The target was a RidA family protein from Mycobacteriales, with this sequence: MAAQDDRGYSPVVRVGDHAWASGVVALDDSGEVVGGSDTYAQAIAVFEGVDNALSAVRLSIKDVVQTRIFLAPEAEWSGAARAFKEVFATILPAATMVRVHSLALPELQIEVEVTAVDRG

The starting binder was a nanobody (VHH), numbered sequentially along its chain: EVQLVESGGGVVQPGGSLRLSCAASGFTFKIIAMYWYRQAAGIERELIASISISESTKYVDSVKGRFTISRDNSENTMYLQMNSLRAEDTGLYYCAALGVDLIGGVVTGAFLYWGQGTLVTVSS

Co-folded model of the target and the binder:
């Protein structure tokens, strides 16, 4: 049976060589924030989550070609930028980083959605 | 379709108590966390209490020690016991739920479902 998804969206969609991952946030499967109030730590957790989400469709973070990064109003831009550089320095995806009015929960500081391509 | 229905609001004198309930129904995904928000007139909703699926709880300072959040996972119902109520606790109280399909142990698409709210009025 296809996933019983009352939300109207999928965590990851793969069509051929292309994949789109829904935004990843720094929560564990119990709903607890990972990384505390530290934007850098939340960003690292989010990028690890992106890699894990892509593995479900037989891709990895090395296959990411585009990132869209959404920061909460209080998030530290420099912490997110530092985490991004550390993770993507050799992958060099297209990137957008913007500050938004809010994320789903007040403790969340960063959300990242990605597009990935299996280049063979 | 996901529905969250709050109940238990009403009028109470300062120092009094109320217990709010939120019944969640109509979903096919796991609800991993639930939240109480409140909204006083003229301001944005504020998160006041949260509870994870493992029943770990957090509170904002203004309600700590007076409010207790709890949940019954077998009934998908959350509660807020409010004691020592103050005039500043007056507002519309909303239930919210975070439901997910997990992939690789990762929460994606953090999307909240909201109830319609129940009114709490604290007046002498």
């Amino acid at each position: 049976m296809a996933a019983q998804d009352d939300r109207g969206y999928s965590p990851v969609v793969r069509v051929g060589d292309h994949a789109w991952a829904s935004g990843v946030v720094a929560l564990d499967d119990s709903g607890e924030v990972v990384g505390g109030s530290d934007t850098y730590a939340q960003a690292i957790a989010v990028f690890e989550g992106v890699d894990n989400a892509l593995s479900a469709v037989r891709l990895s973070i090395k296959d990411v070609v585009q990132t869209r990064i959404f920061l909460a109003p209080e998030a530290e831009w420099s912490g997110a930028a530092r985490a991004f550089k550390e993770v993507f320095a050799t992958i060099l995806p297209a990137a957008t980083m913007v500050r938004v009015h809010s994320l789903a929960l007040p403790e969340l500081q960063i959300e990242v959605e990605v597009t990935a391509v299996d280049r063979g | 379709e996901v529905q969250l229905v709050e109940s238990g609001g009403g009028v109470v004198q300062p120092g009094g108590s109320l217990r709010l309930s939120c019944a969640a129904s109509g979903f096919t995904f796991k609800i991993i966390a639930m939240y109480w928000y409140r909204q006083a007139a003229g301001i944005e909703r504020e998160l006041i209490a949260s509870i994870s699926i493992s029943e770990s709880t957090k509170y904002v300072d203004s309600v700590k020690g007076r409010f207790t959040i709890s949940r019954d996972n077998s009934e998908n119902t959350m509660y807020l016991q409010m004691n020592s109520l103050r005039a500043e606790d007056t507002g519309l109280y909303y239930c919210a739920a975070l439901g997910v399909d997990l992939i690789g142990g990762v929460v994606t698409g953090a999307f909240l479902y909201w109830g319609q709210g129940t009114l709490v009025t604290v007046s002498s």

All structures and binding outcomes described here came from computation, not measurement.

The first variant carried D101L in CDR3. Binder Asp101 had formed a salt bridge with target Arg7 and touched Pro11, but lay near the like charge of target Asp5. The substitution was predicted to strengthen binding, and the variant became the baseline. Leu101 rested along target Tyr9, Ser10 and Pro11, suggesting that broader packing and relief from repulsion outweighed the lost salt bridge.

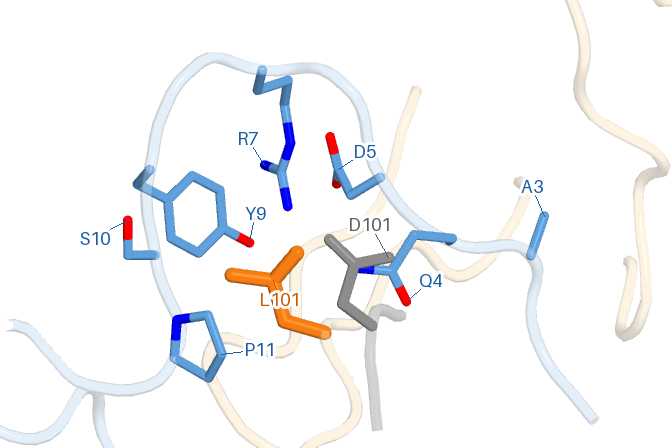
D101L is shown beside target Asp5, Arg7 and Tyr9 to Pro11, with the old side chain gray, the new one orange and target residues blue. Here and below, any dashes link polar atoms that lie close in one sampled model; the text follows the consensus of the predictions, so the two can differ.

The next variant combined V107I, L112D and Y113F in CDR3. Val107 had touched target Leu27, Leu112 had touched target Ala104, and Tyr113 had hydrogen-bonded to target Asp5 and Arg7. Predicted binding weakened sharply, and the baseline was kept. The binder could not be placed reliably, so its new contacts were unknown. A carboxylate at a nonpolar contact and the loss of the tyrosine hydroxyl were both plausible causes.

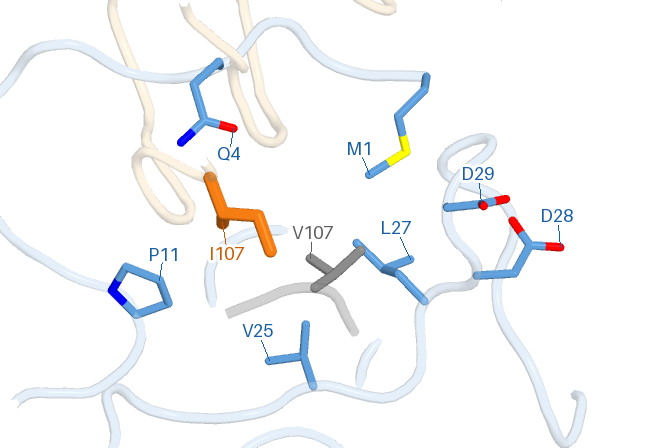
V107I is shown near target Val25, Leu27 and Asp29, with the variant laid onto the baseline pose.

V107F changed only the valine that lay against target Leu27. This variant was predicted to weaken binding and was dropped. Phe107 met target Asp29 and Gly31 instead, and neighboring binder Val106 lost contact with target Val24. The ring was probably too large for the valine's place and traded a hydrophobic partner for more polar surroundings.

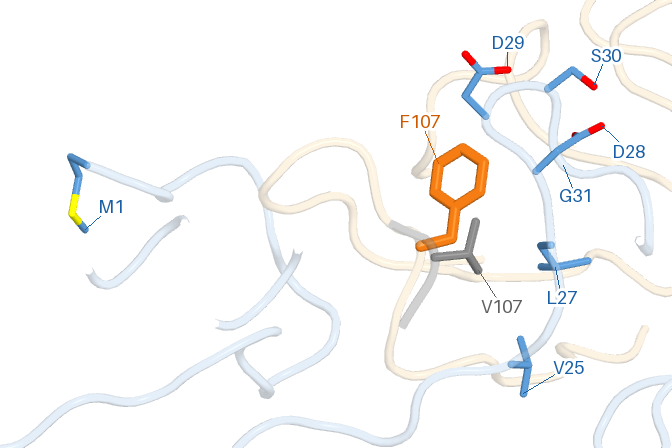
V107F is shown with target Val25 and the loop from Leu27 to Gly31.

F29M in CDR1 was then combined with L112F and Y113F. Phe29 had no persistent partner in the baseline, whereas Leu112 met target Ala104 and Tyr113 bonded to target Asp5 and Arg7. The set was predicted to weaken binding greatly and was not retained. No dependable arrangement of the complex emerged. Both variants containing Y113F had now behaved this way, which cast suspicion on the missing hydroxyl without isolating it.

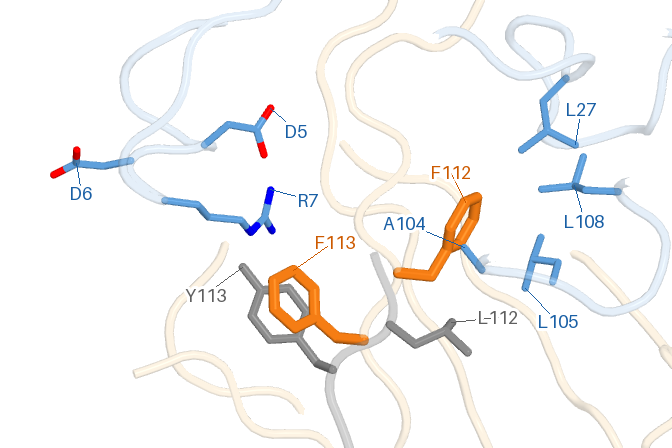
L112F and Y113F are shown with target Asp5, Arg7, Ala104 and Leu105.

Another CDR3 variant carried G109S, F111E and Y113W. The Gly109 backbone had hydrogen-bonded to target Tyr9 and Gly23, Phe111 had leaned on target Arg7, and Tyr113 had bonded to target Asp5 and Arg7. Modelled binding was much weaker, leaving the baseline unchanged. Ser109 kept the Gly23 bond but touched Tyr9 without bonding, Glu111 only grazed target Ala104, and Trp113 lay against Arg7 without the tyrosine's hydrogen bonds. Together these changes probably loosened the hold on the target's N-terminal loop.

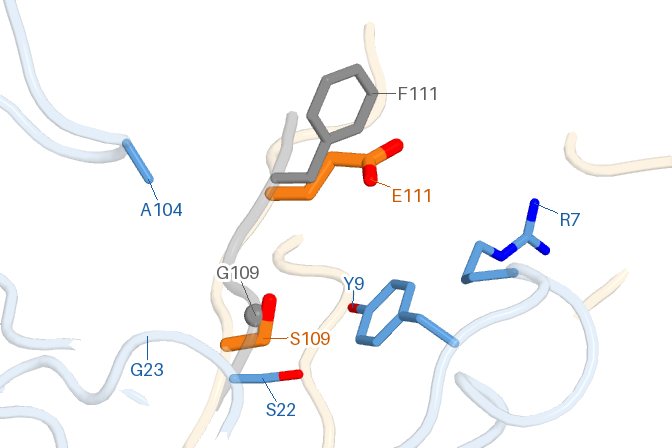
G109S and F111E are shown with target Arg7, Tyr9, Gly23 and Ala104.

S52T and I53S in CDR2 were tested with V106T in CDR3. Ser52 had lacked a steady contact, Ile53 had brushed target Met1, and Val106 had sat against target Val24, Gly49 and Asn52. Predicted binding strengthened, and all three substitutions entered the baseline. Thr52 reached target Ser30 and Glu32, while Ser53 lightly touched Ser30. Thr106 stayed against Val24 and hydrogen-bonded to the Gly49 backbone, and binder Val107 gained a backbone bond with target Val25. Threonine may have suited position 106 by adding a hydroxyl to a valine-like shape, although its share of the gain was not isolated.

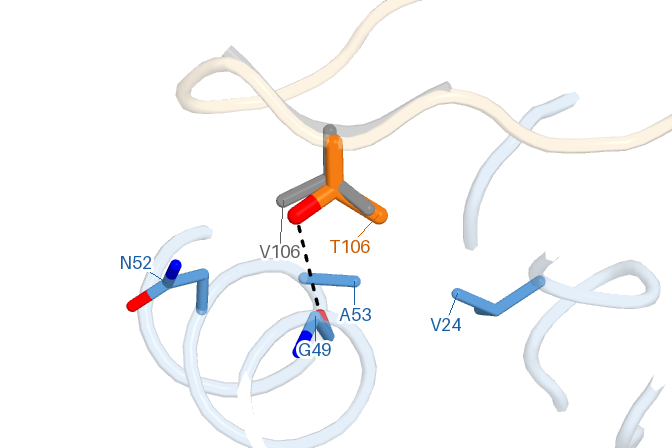
V106T is shown with target Val24, Gly49, Asn52 and Ala53.

The following variant combined Y35F, K58H and I103Y. Tyr35 had touched target Leu105, Lys58 had formed salt bridges with target Glu32 and Glu107, and Ile103 had nestled among target Pro11, Val12, Ala53 and Ala56. A large loss of binding was predicted, and the variant was discarded. Phe35 met target Ala104 and Leu105, His58 only skimmed target Pro106, and Tyr103 lay against target Asn52 and Ala56, away from Pro11 and Val12. The lost salt bridges and a poorer fit at position 103 were the likeliest explanations.

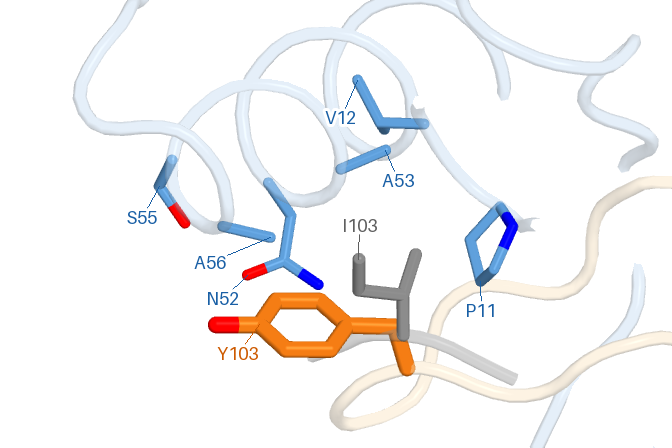
I103Y is shown with target Pro11, Val12, Asn52, Ala53 and Ala56.

S56N in CDR2 was paired with V100A in CDR3. Ser56 had hydrogen-bonded to target Glu32, and Val100 had touched target Ala2. The pair was predicted to strengthen binding and was carried forward. Asn56 preserved the Glu32 bond, and the Ala100 backbone bonded to target Arg7, which lost its bond to binder Tyr113. Binder Leu98, Leu101 and Phe111 gained contacts with target Leu27, Arg7 and Tyr9, respectively. The smaller alanine may have let CDR3 settle more closely, though a contribution from Asn56 could not be excluded.

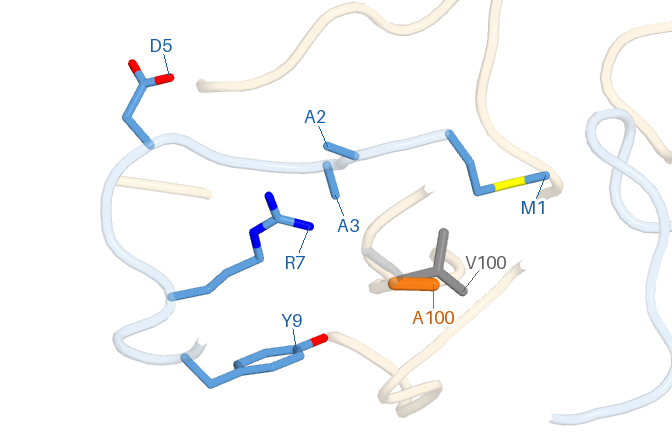
V100A is shown with target Ala2, Asp5, Arg7 and Tyr9.

Y35I replaced only the CDR1 tyrosine that rested on target Leu105. Binding was predicted to weaken, so Tyr35 stayed. Ile35 still reached Leu105, but the binder shifted, losing the hydrogen bond from its Glu44 to target His101 and the salt bridge from its Lys58 to target Glu32. The tyrosine thus appeared to help set the binder's orientation.

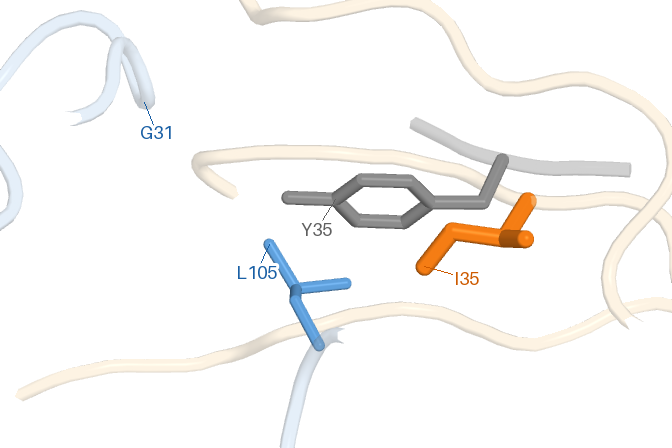
Y35I is shown with target Gly31 and Leu105.

Y35M was next combined with L98M and I103S. Tyr35 had contacted target Leu105, Leu98 had contacted target Met1 and Leu27, and Ile103 had covered target Pro11, Val12, Ala53 and Ala56. These substitutions markedly weakened predicted binding and were rejected. Met35 retained Leu105, while Met98 moved to target Ala104 and Leu105. Ser103 touched Pro11 and bonded to the Ala53 backbone but reached neither Val12 nor Ala56. Reduced hydrophobic coverage probably contributed, and the Glu44 and Lys58 interactions lost with Y35I disappeared again.

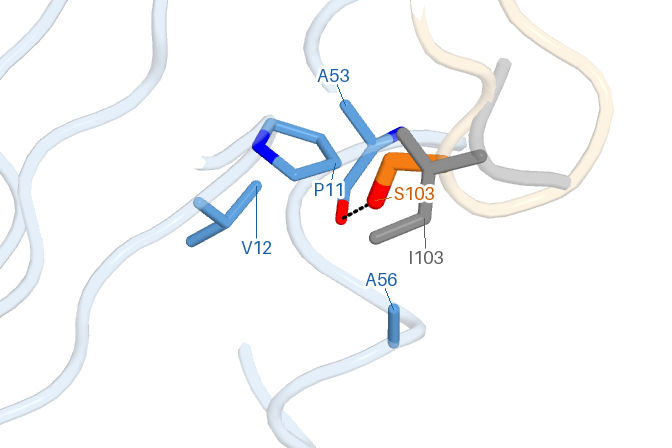
I103S is shown with target Pro11, Val12, Ala53 and Ala56.

A33I, T52V and S54G altered residues facing the target loop around Ser30. Thr52 had lain against target Ser30 and Glu32, whereas Ala33 and Ser54 had only glanced off the loop. Computed binding fell steeply, and the baseline stood. Ile33 met target Gly31, Val52 kept only Ser30, and Gly54 had no lasting partner. The binder shifted, and its Ser53 lost a backbone bond with Ser30. Added bulk at position 33 or the removal of hydroxyls may have spoiled the fit to this polar loop.

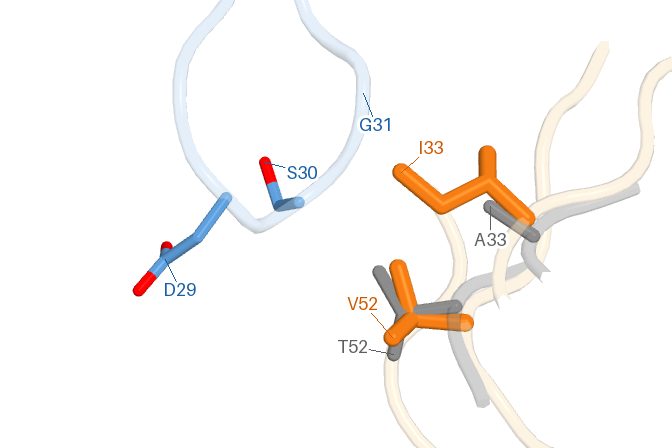
T52V and A33I are shown with target Asp29, Ser30 and Gly31, with the old binder laid onto the new pose.

G26R and G109R each replaced a glycine. Gly26 had scarcely reached target Gln4, while the Gly109 backbone had bonded to target Tyr9 and Gly23. The variant was predicted to weaken binding substantially and was set aside. Arg26 found no stable partner, and Arg109 kept the backbone bonds while leaning on Tyr9. The binder nevertheless moved, separating its framework residues Glu44 and Leu47 from target His101 and Pro106. Accommodating a long side chain at position 109 may have caused the movement.

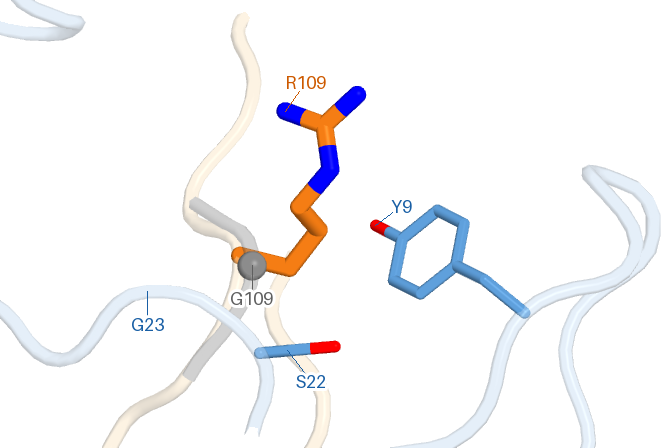
G109R is shown with target Tyr9, Ser22 and Gly23.

L112E was tested alone, at a leucine that now lay against target Leu105. Much weaker binding was predicted, and Leu112 was retained. The complex had no reliable geometry from which to read new contacts. The result suggested that this hydrophobic contact tolerated a carboxylate poorly, in line with the earlier variant containing L112D.

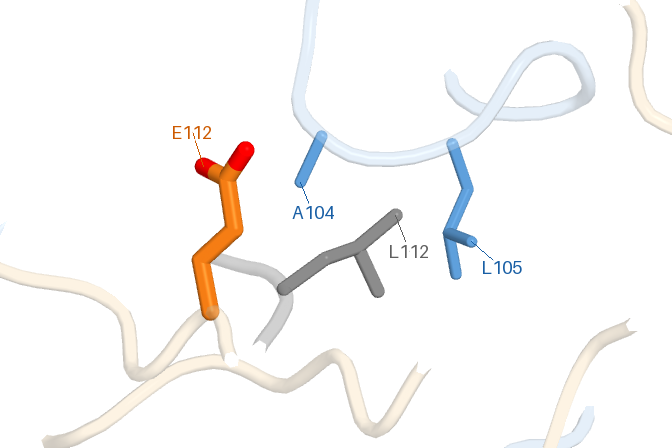
L112E is shown near target Ala104 and Leu105, with the variant laid onto the baseline pose.

A further variant carried I32L, L101D and L102I. Ile32 had touched target Met1 and Ala2, Leu101 had spanned target Arg7 and Tyr9 to Pro11, and Leu102 had touched target Met1 and Asp29. Predicted binding dropped severely, and none of the substitutions was kept. Leu32 made only faint contact with target Asp29 to Gly31, and Ile102 retained Asp29 alone. Asp101 recovered the Arg7 salt bridge but gave up Tyr9 and Ser10. This agreed with the earlier preference for leucine there, although lost contact with the target's N-terminus may also have mattered.

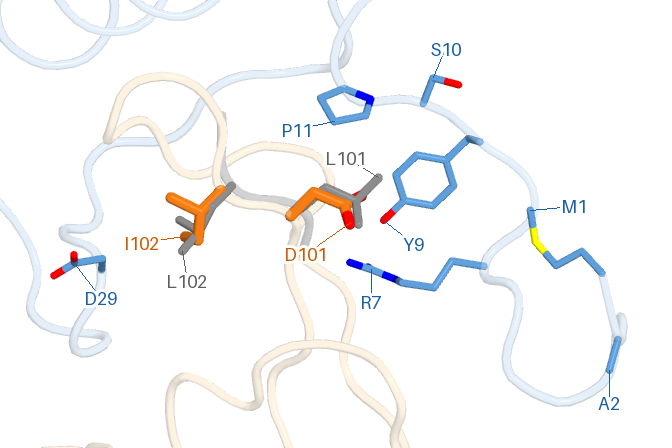
L101D and L102I are shown with target Met1, Arg7, Tyr9 to Pro11 and Asp29.

A110I and F111Y changed adjacent CDR3 residues. Ala110 had lightly touched target Val25 and Ala104, and Phe111 had rested on target Arg7 and Tyr9. Predicted binding was essentially unchanged, so the baseline remained. Ile110 made fuller contact with Val25 and Ala104, but Tyr111 kept only Arg7, and binder Val107 and Thr108 lost packing against target Val25 and Pro11, respectively. The gains and losses apparently offset each other.

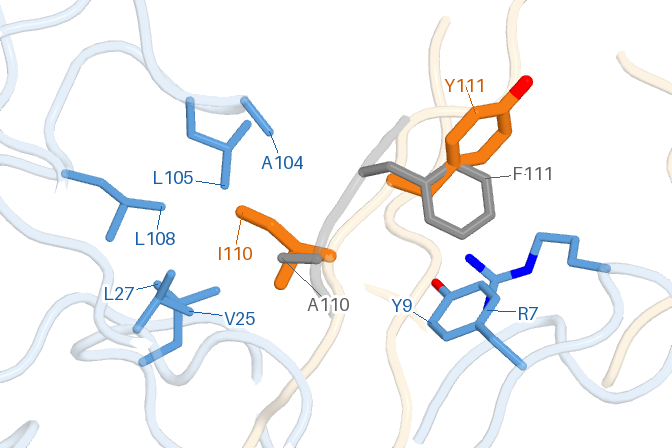
A110I and F111Y are shown with target Arg7, Tyr9, Val25 and Ala104.

T108I replaced a CDR3 threonine that sat against target Pro11 and Ser22. The substitution was predicted to weaken binding and was not adopted. Ile108 kept those partners and added target Val24, so the contacts did not explain the result.

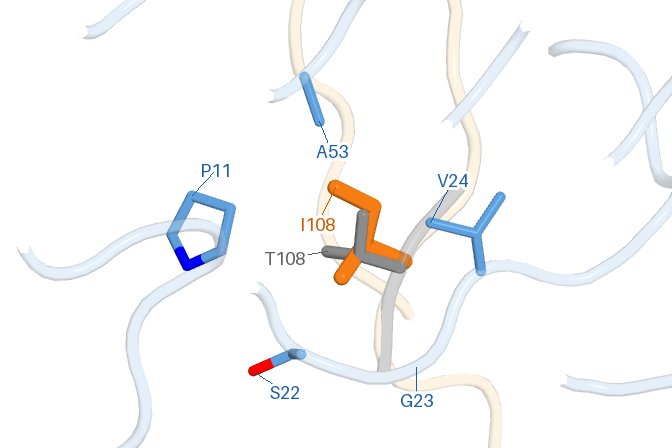
T108I is shown with target Pro11, Ser22 and Val24.

The best design overall carried S52T, I53S, S56N, V100A, D101L and V106T, and was predicted to bind much more strongly than the starting nanobody, with a confidently modelled interface. Its sequence was: EVQLVESGGGVVQPGGSLRLSCAASGFTFKIIAMYWYRQAAGIERELIASITSSENTKYVDSVKGRFTISRDNSENTMYLQMNSLRAEDTGLYYCAALGALLIGGTVTGAFLYWGQGTLVTVSS

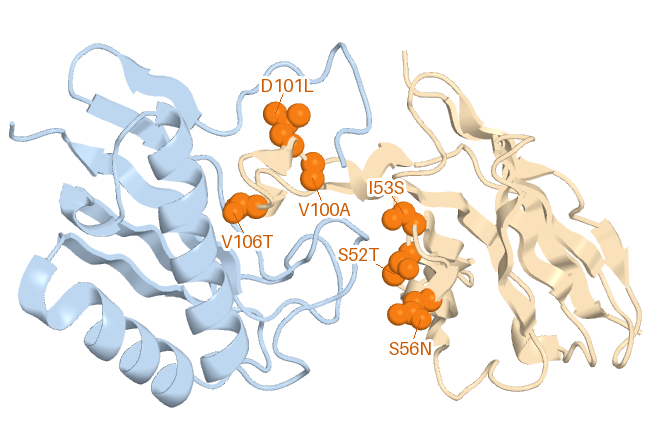
The whole final complex is shown with the target pale blue, the binder pale orange and the side chains that differ from the start as orange spheres.

Taken together, the predictions favored an interface carried mainly by CDR3. They favored aliphatic side chains at binder Leu101 along target Arg7 and Tyr9 to Pro11, at Ile103 between target Pro11, Val12 and the helix bearing Ala53 and Ala56, at Val107 against target Leu27, and at Leu112 against target Leu105. Compact residues were preferred at binder positions 100, 106, 108 and 109, around the hydrogen bonds to target Arg7, Tyr9, Gly23 and Gly49, with aromatic Phe111 and Tyr113 beside Arg7. Outside CDR3, the favored binder kept Tyr35 against target Leu105, small polar CDR2 residues at target Ser30 and Glu32, and Lys58 paired with target Glu32 and Glu107.

Single substitutions gave the clearest predictions of what to avoid in the binder: an acidic residue at 101 or 112, a bulky ring at 107, and isoleucine at 35 or 108. Enlarging Gly109 or replacing Lys58, Ile103 or Tyr113 also appeared unfavorable, but less certainly, because those changes were tested only in combination with others.